Engineer: What surface does this nanobody cover on its target, a DUF4440 domain-containing protein from Burkholderiaceae?

The target is: MNEADVQQEVIRLEQARCRALIEADIGSLEKLVSDDVVHVHANGKTDDKAAYLSMVEKQIRFLEASRQELDVRVYGDAAIATGRLDQVIELKQTAQRINMHVMTTQVWVKRDAIWQQVSQSQCQIGGFDLDTQLVGNPRH

The starting binder is: QVQLVESGGGLVRTGGSLRLSCAASGSTSRDDITKWYRQAPGLQREWIATILGDRYLFYASSVEGRFTGSRENEETVYLYLNNLEPEDTAVYYCEVITDRTNRAYWGQGTQVTVSS

Analyst: It covers a hydrophobic patch around target I89, I98, M100 and F128, flanked by polar stretches at H41 to D47 and Q93 to Q96. Numbering runs sequentially along each chain, not by an antibody scheme. All structures and binding outcomes here are computed, not measured.

Engineer: Does the L52N, D54N mutant outperform the starting binder?

Analyst: No, it is predicted to underperform badly, so the start remains the incumbent. In CDR2, L52 rests against target I60, and D54 forms a salt bridge with target K45. The mutant has no reliable placement, perhaps because it gives up both a hydrophobic contact and a charge pair.

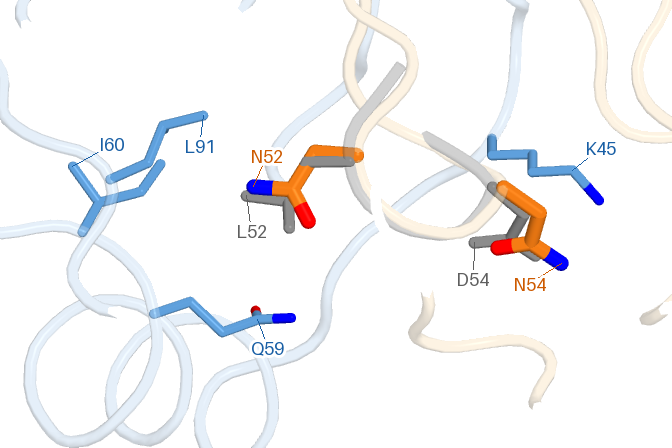
L52N and D54N near target K45 and I60, with old side chains gray, new ones orange and target residues blue. In every panel, a dashed line is a polar contact in that particular model; a bond that most other predictions lack is treated as absent in the text.

Engineer: What follows from Y56V with Y59E?

Analyst: Decline, and a large predicted one. Binder Y56 lies against target H41 and M55 and hydrogen-bonds to D47, while binder Y59 pairs backbones with target F128. No dependable pose remains. Valine probably cannot replace the ring and hydroxyl, though either edit could be responsible.

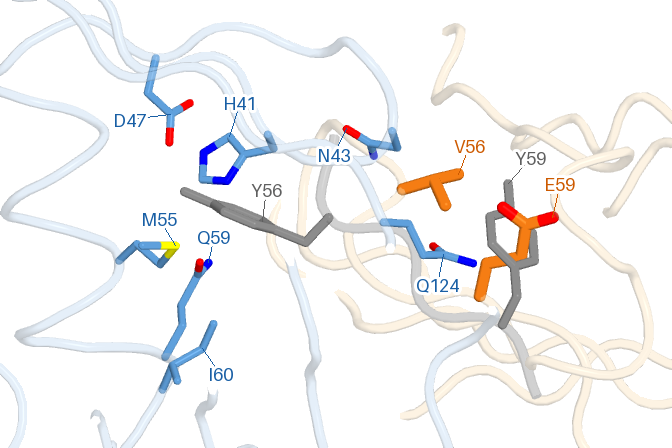
Y56V and Y59E with target H41, D47, M55 and Q124.

Engineer: Would F58W with I97N be worth keeping?

Analyst: Yes, predicted binding improves, and this becomes the incumbent. In CDR2, W58 keeps phenylalanine's contacts with target I89, I98, M100 and F128 and adds I60 and L91. In CDR3, N97 keeps target T94 but loses Q93. The larger ring plausibly fills the patch better, but its contribution is not isolated.

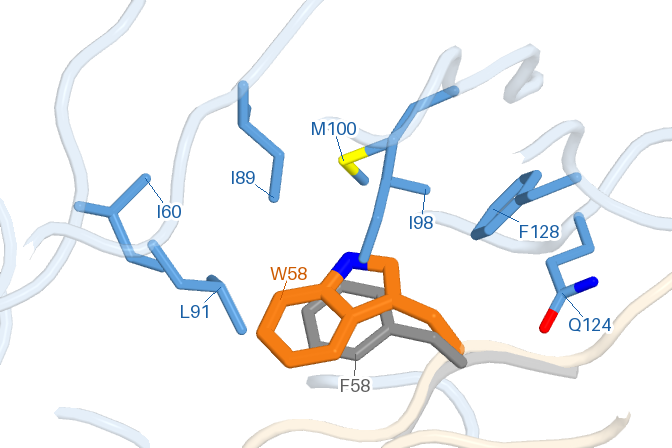
F58W among target I60, I89, L91, I98, M100 and F128.

Engineer: Which way does affinity move with T50R and Y59W?

Analyst: Sharply downward, in the prediction. T50 in CDR2 hydrogen-bonds to target Q96, and a long arginine may not fit there. Tryptophan could also crowd the backbone pairing with target F128. Without a credible pose, the cause stays open.

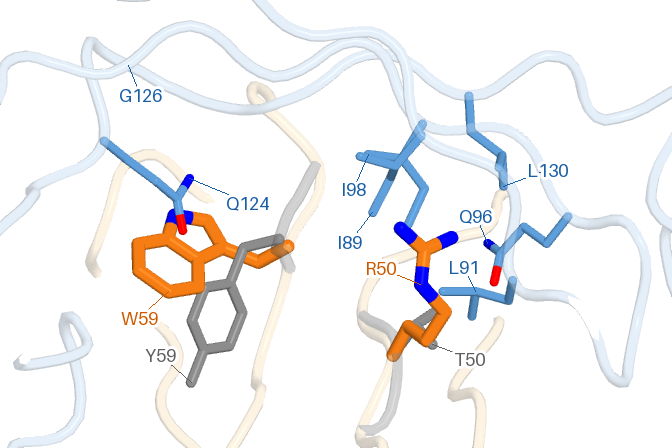
T50R and Y59W near target Q96, I98, Q124 and L130.

Engineer: Is R100K likely to make the binder stickier?

Analyst: No, predicted binding is about the same, and the incumbent stays. Neither side chain at this CDR3 position makes lasting contact with the target.

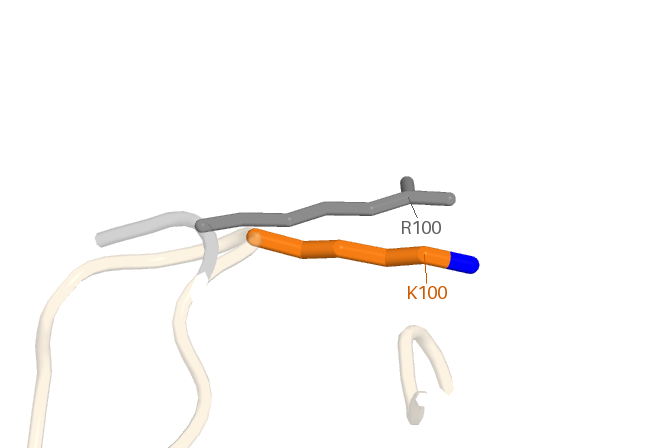
R100K, with no target residue close enough to draw.

Engineer: Does D54E with Y56R beat the incumbent?

Analyst: No, it is predicted to fall far behind. D54 now only grazes target N43 and K45, so replacing the tyrosine against target H41, M55 and D47 seems the likelier cost. The mutant has no trustworthy pose to confirm that.

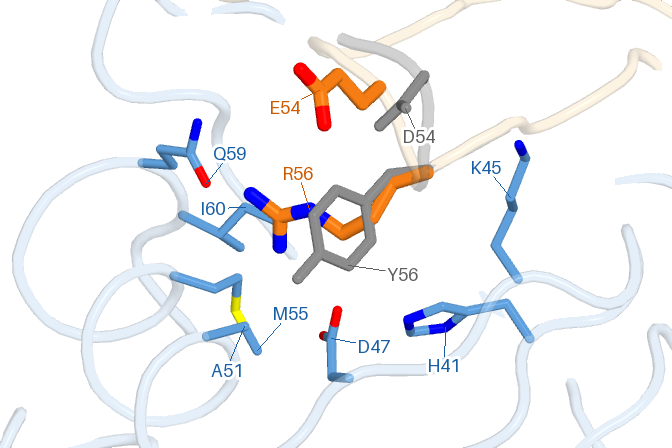
D54E and Y56R near target H41, K45, D47 and M55.

Engineer: How would you sum up N97I with T98S?

Analyst: A predicted decline. The restored I97 still touches target T94, and S98 keeps the backbone hydrogen bond to target Q93, so the edited positions explain little. Elsewhere, binder I33 loses target L91 and binder K35 loses target T94, though binder N102 gains a bond to target Q93.

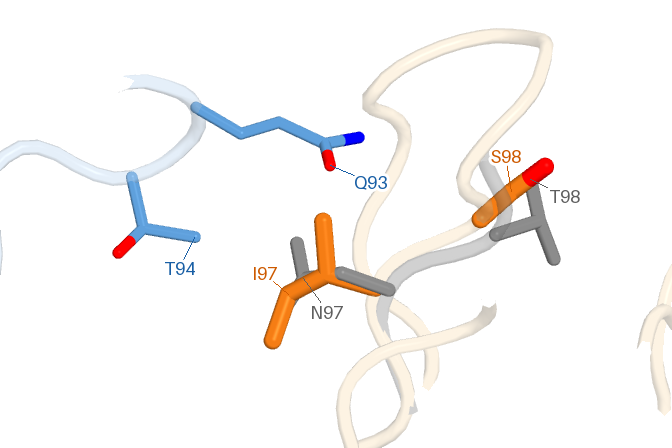
N97I and T98S beside target Q93 and T94.

Engineer: Is Y56K worth adopting?

Analyst: No, predicted binding declines steeply, with no convincing pose. Lysine might seem a good partner for target D47, but this lone edit suggests that charge cannot replace a ring lying against target H41 and M55.

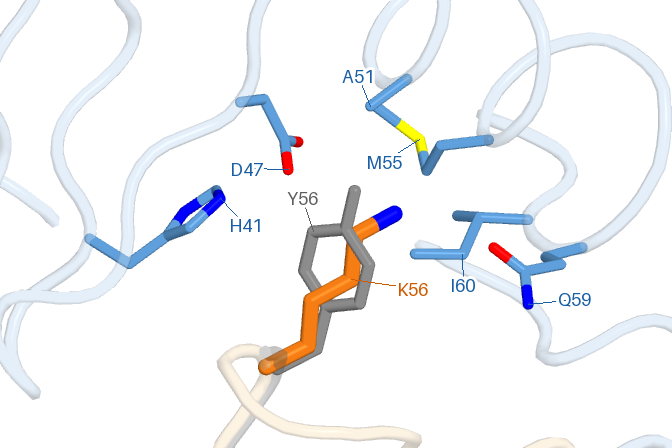
Y56K near target H41, D47 and M55.

Engineer: Where does affinity go with R55F and Y56F?

Analyst: Far downward, as modelled. Binder R55 touches target H41, bonds to the T46 backbone and forms a salt bridge with D47. Two phenylalanines offer neither those polar links nor the binder Y56 hydroxyl, which may be why no clear pose emerges.

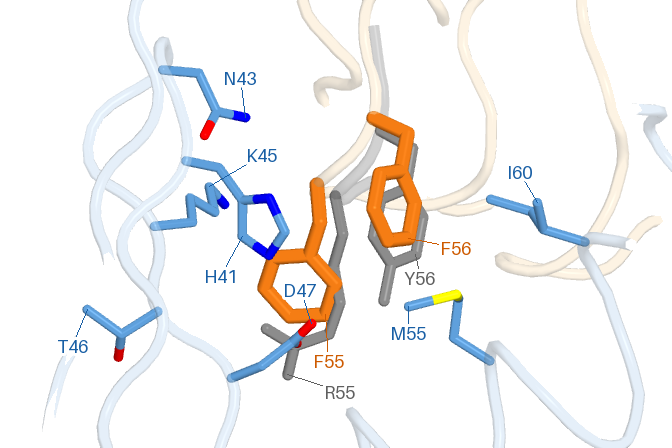
R55F and Y56F with target H41, T46, D47 and M55.

Engineer: Should Y56H with Y59I make it stickier?

Analyst: No, it is predicted to be less sticky. H56 keeps target H41 but loses M55 and D47, while I59 preserves the backbone bond to target F128. The smaller ring seems only a partial substitute, and new hydrogen bonds elsewhere apparently do not compensate.

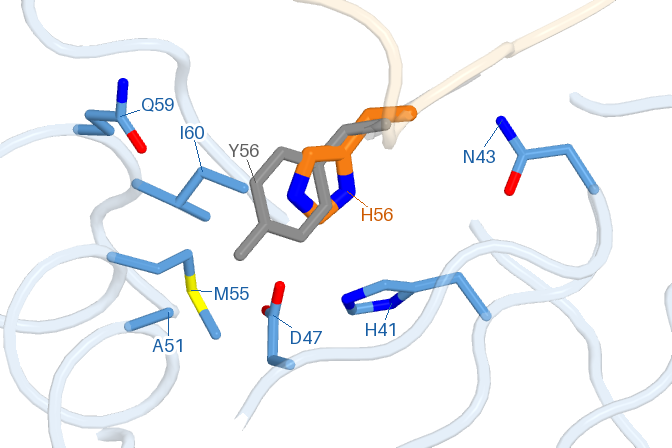
Y56H beside target H41, D47 and M55.

Engineer: Does the R55D, W58Q mutant outperform the incumbent?

Analyst: No, it is predicted to do far worse and cannot be placed reliably. Aspartate would put a negative charge near target D47, formerly arginine's partner, and glutamine would bring a polar group to the hydrophobic patch. Either could hurt.

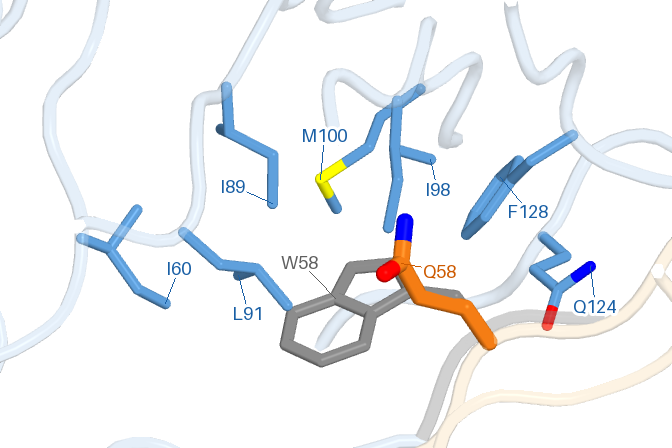
W58Q among target I89, L91, I98, M100 and F128.

Engineer: What is your a verdict on D99E with A104S?

Analyst: Improvement, by prediction, and both CDR3 edits join the incumbent. D99 only brushes target Q93, whereas the longer E99 rests against it, and binder N97 gains a hydrogen bond to it. S104, like the alanine, has no stable contact. Added reach may explain the gain, though the edits are not separated.

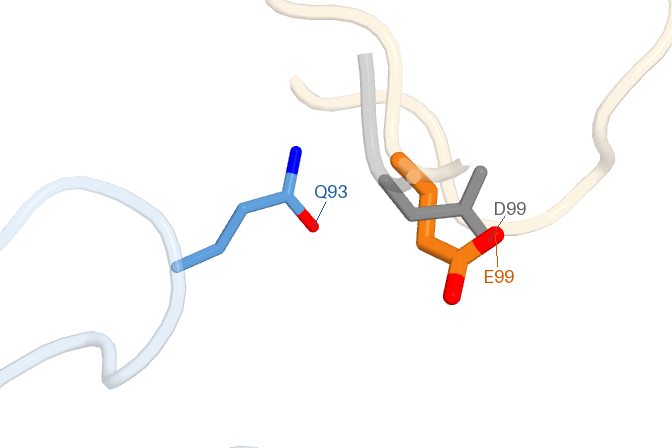
D99E beside target Q93.

Engineer: Would you keep L52G with T98S?

Analyst: No, computed binding drops heavily, leaving no reliable pose. L52 leans on target Q59 and I60, and glycine removes that side chain while loosening the loop. It is the likelier culprit, since the earlier T98S mutant retains its pose and backbone bond to target Q93.

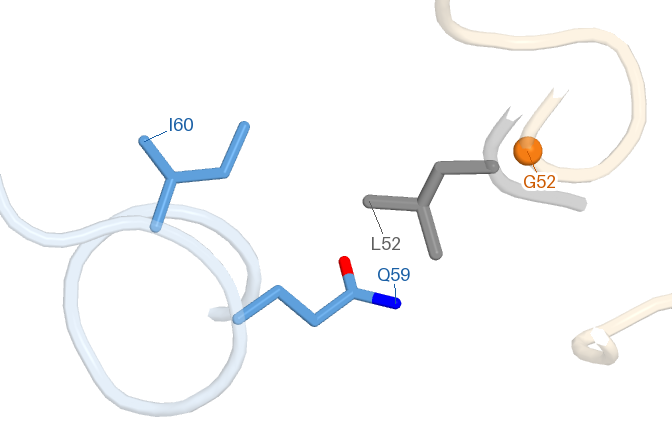
L52G near target Q59 and I60.

Engineer: Which direction does affinity take with L52F?

Analyst: Downward, in the prediction. F52 keeps target Q59 but trades I60 for L91, while binder Y56 gains packing against target I60 and loses it against D47. Leucine's shape seems to suit this spot better than a broad ring.

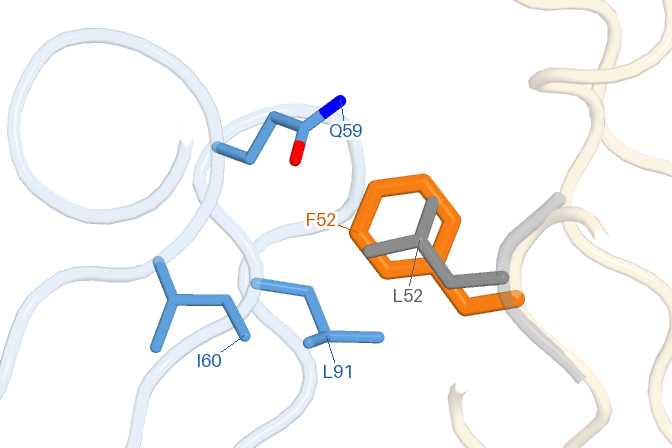
L52F with target Q59, I60 and L91.

Engineer: Is K35N with T98R likely to be stickier?

Analyst: No, expected binding barely changes, so neither is kept. In CDR1, N35 retains lysine's hydrogen bond to target Q96 without its packing. R98 loses threonine's backbone bond to target Q93 and only skims it. The edits may be neutral or may offset each other.

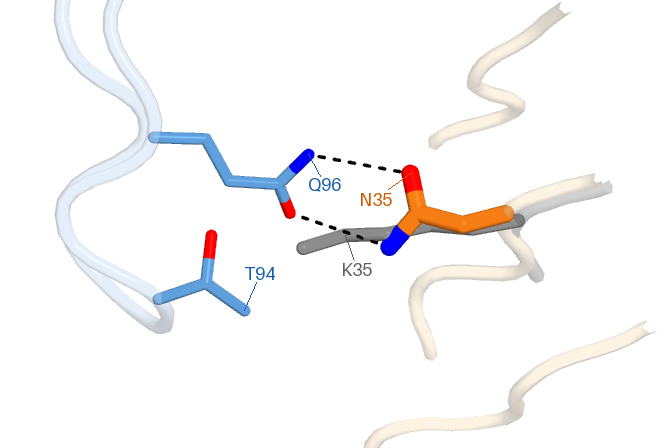
K35N near target T94 and Q96.

Engineer: Does K35T outperform the incumbent?

Analyst: Yes, it is predicted to bind better and takes over. T35 also keeps the bond to target Q96 without lysine's packing, while framework W47 gains contact with target F128 and D129. A compact side chain may let the framework settle closer, but that explanation is indirect.

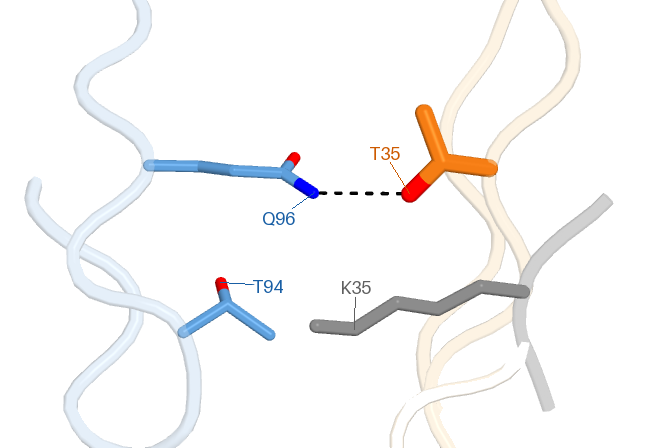
K35T near target T94 and Q96.

Engineer: What does W58G bring?

Analyst: Decline, as modelled, so W58 stays. Tryptophan spans the hydrophobic patch, whereas glycine scarcely reaches target Q124 and F128. Binder R55 also shifts from target K45 and T46 toward M55 and Q59, suggesting that the loop rearranges around the gap.

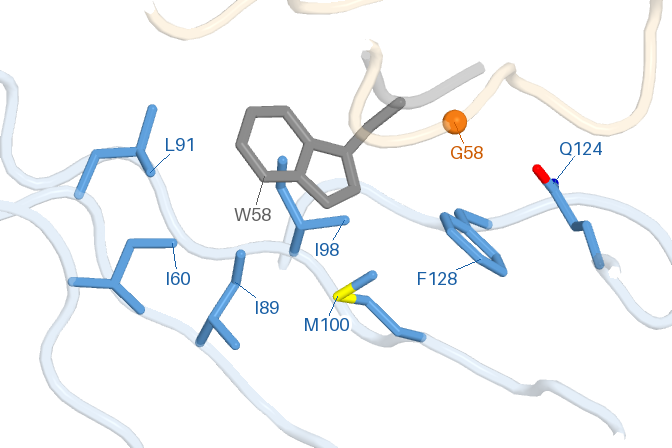
W58G among target I60, I89, M100, Q124 and F128.

Engineer: Which design comes out best overall?

Analyst: The one carrying K35T, F58W, I97N, D99E and A104S, predicted to bind far better than the start, with a confidently modelled interface.

Its sequence is: QVQLVESGGGLVRTGGSLRLSCAASGSTSRDDITTWYRQAPGLQREWIATILGDRYLWYASSVEGRFTGSRENEETVYLYLNNLEPEDTAVYYCEVNTERTNRSYWGQGTQVTVSS

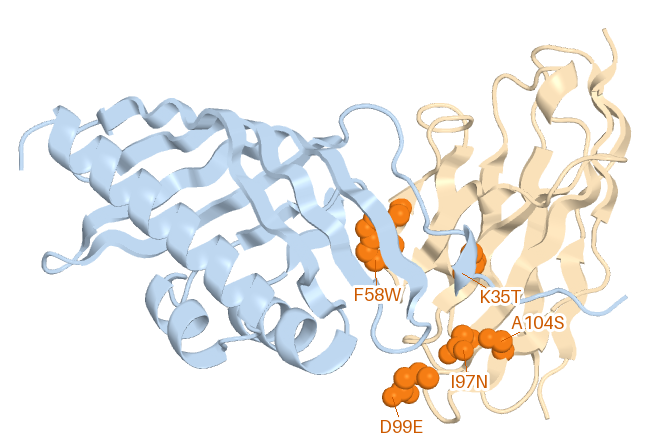
The final complex, with the target pale blue, the binder pale orange and side chains that differ from the start as orange spheres.

Engineer: So what does this target want from a binder?

Analyst: The predictions favor an interface centered on CDR2: a large aromatic at binder position 58 over the hydrophobic patch, leucine at 52 against target Q59 and I60, and arginine at 55 with tyrosine at 56 to engage target H41 and D47. Binder position 59 bonds through its backbone, and its side-chain preference is unresolved.

On the other flank, they favor small polar residues, here threonines, at binder 35 and 50 facing target Q96, and CDR3 hydrogen bonds to target Q93, supplied by binder N97 and N102. Framework W47 and E64 cover the target loop around F128.

They argue against replacing binder Y56, stripping the ring from 58, or making 52 bulkier. Less certainly, because those edits come in pairs, they also disfavor a tiny or polar residue at 52, a long charged one at 50, and losing the positive charge at 55.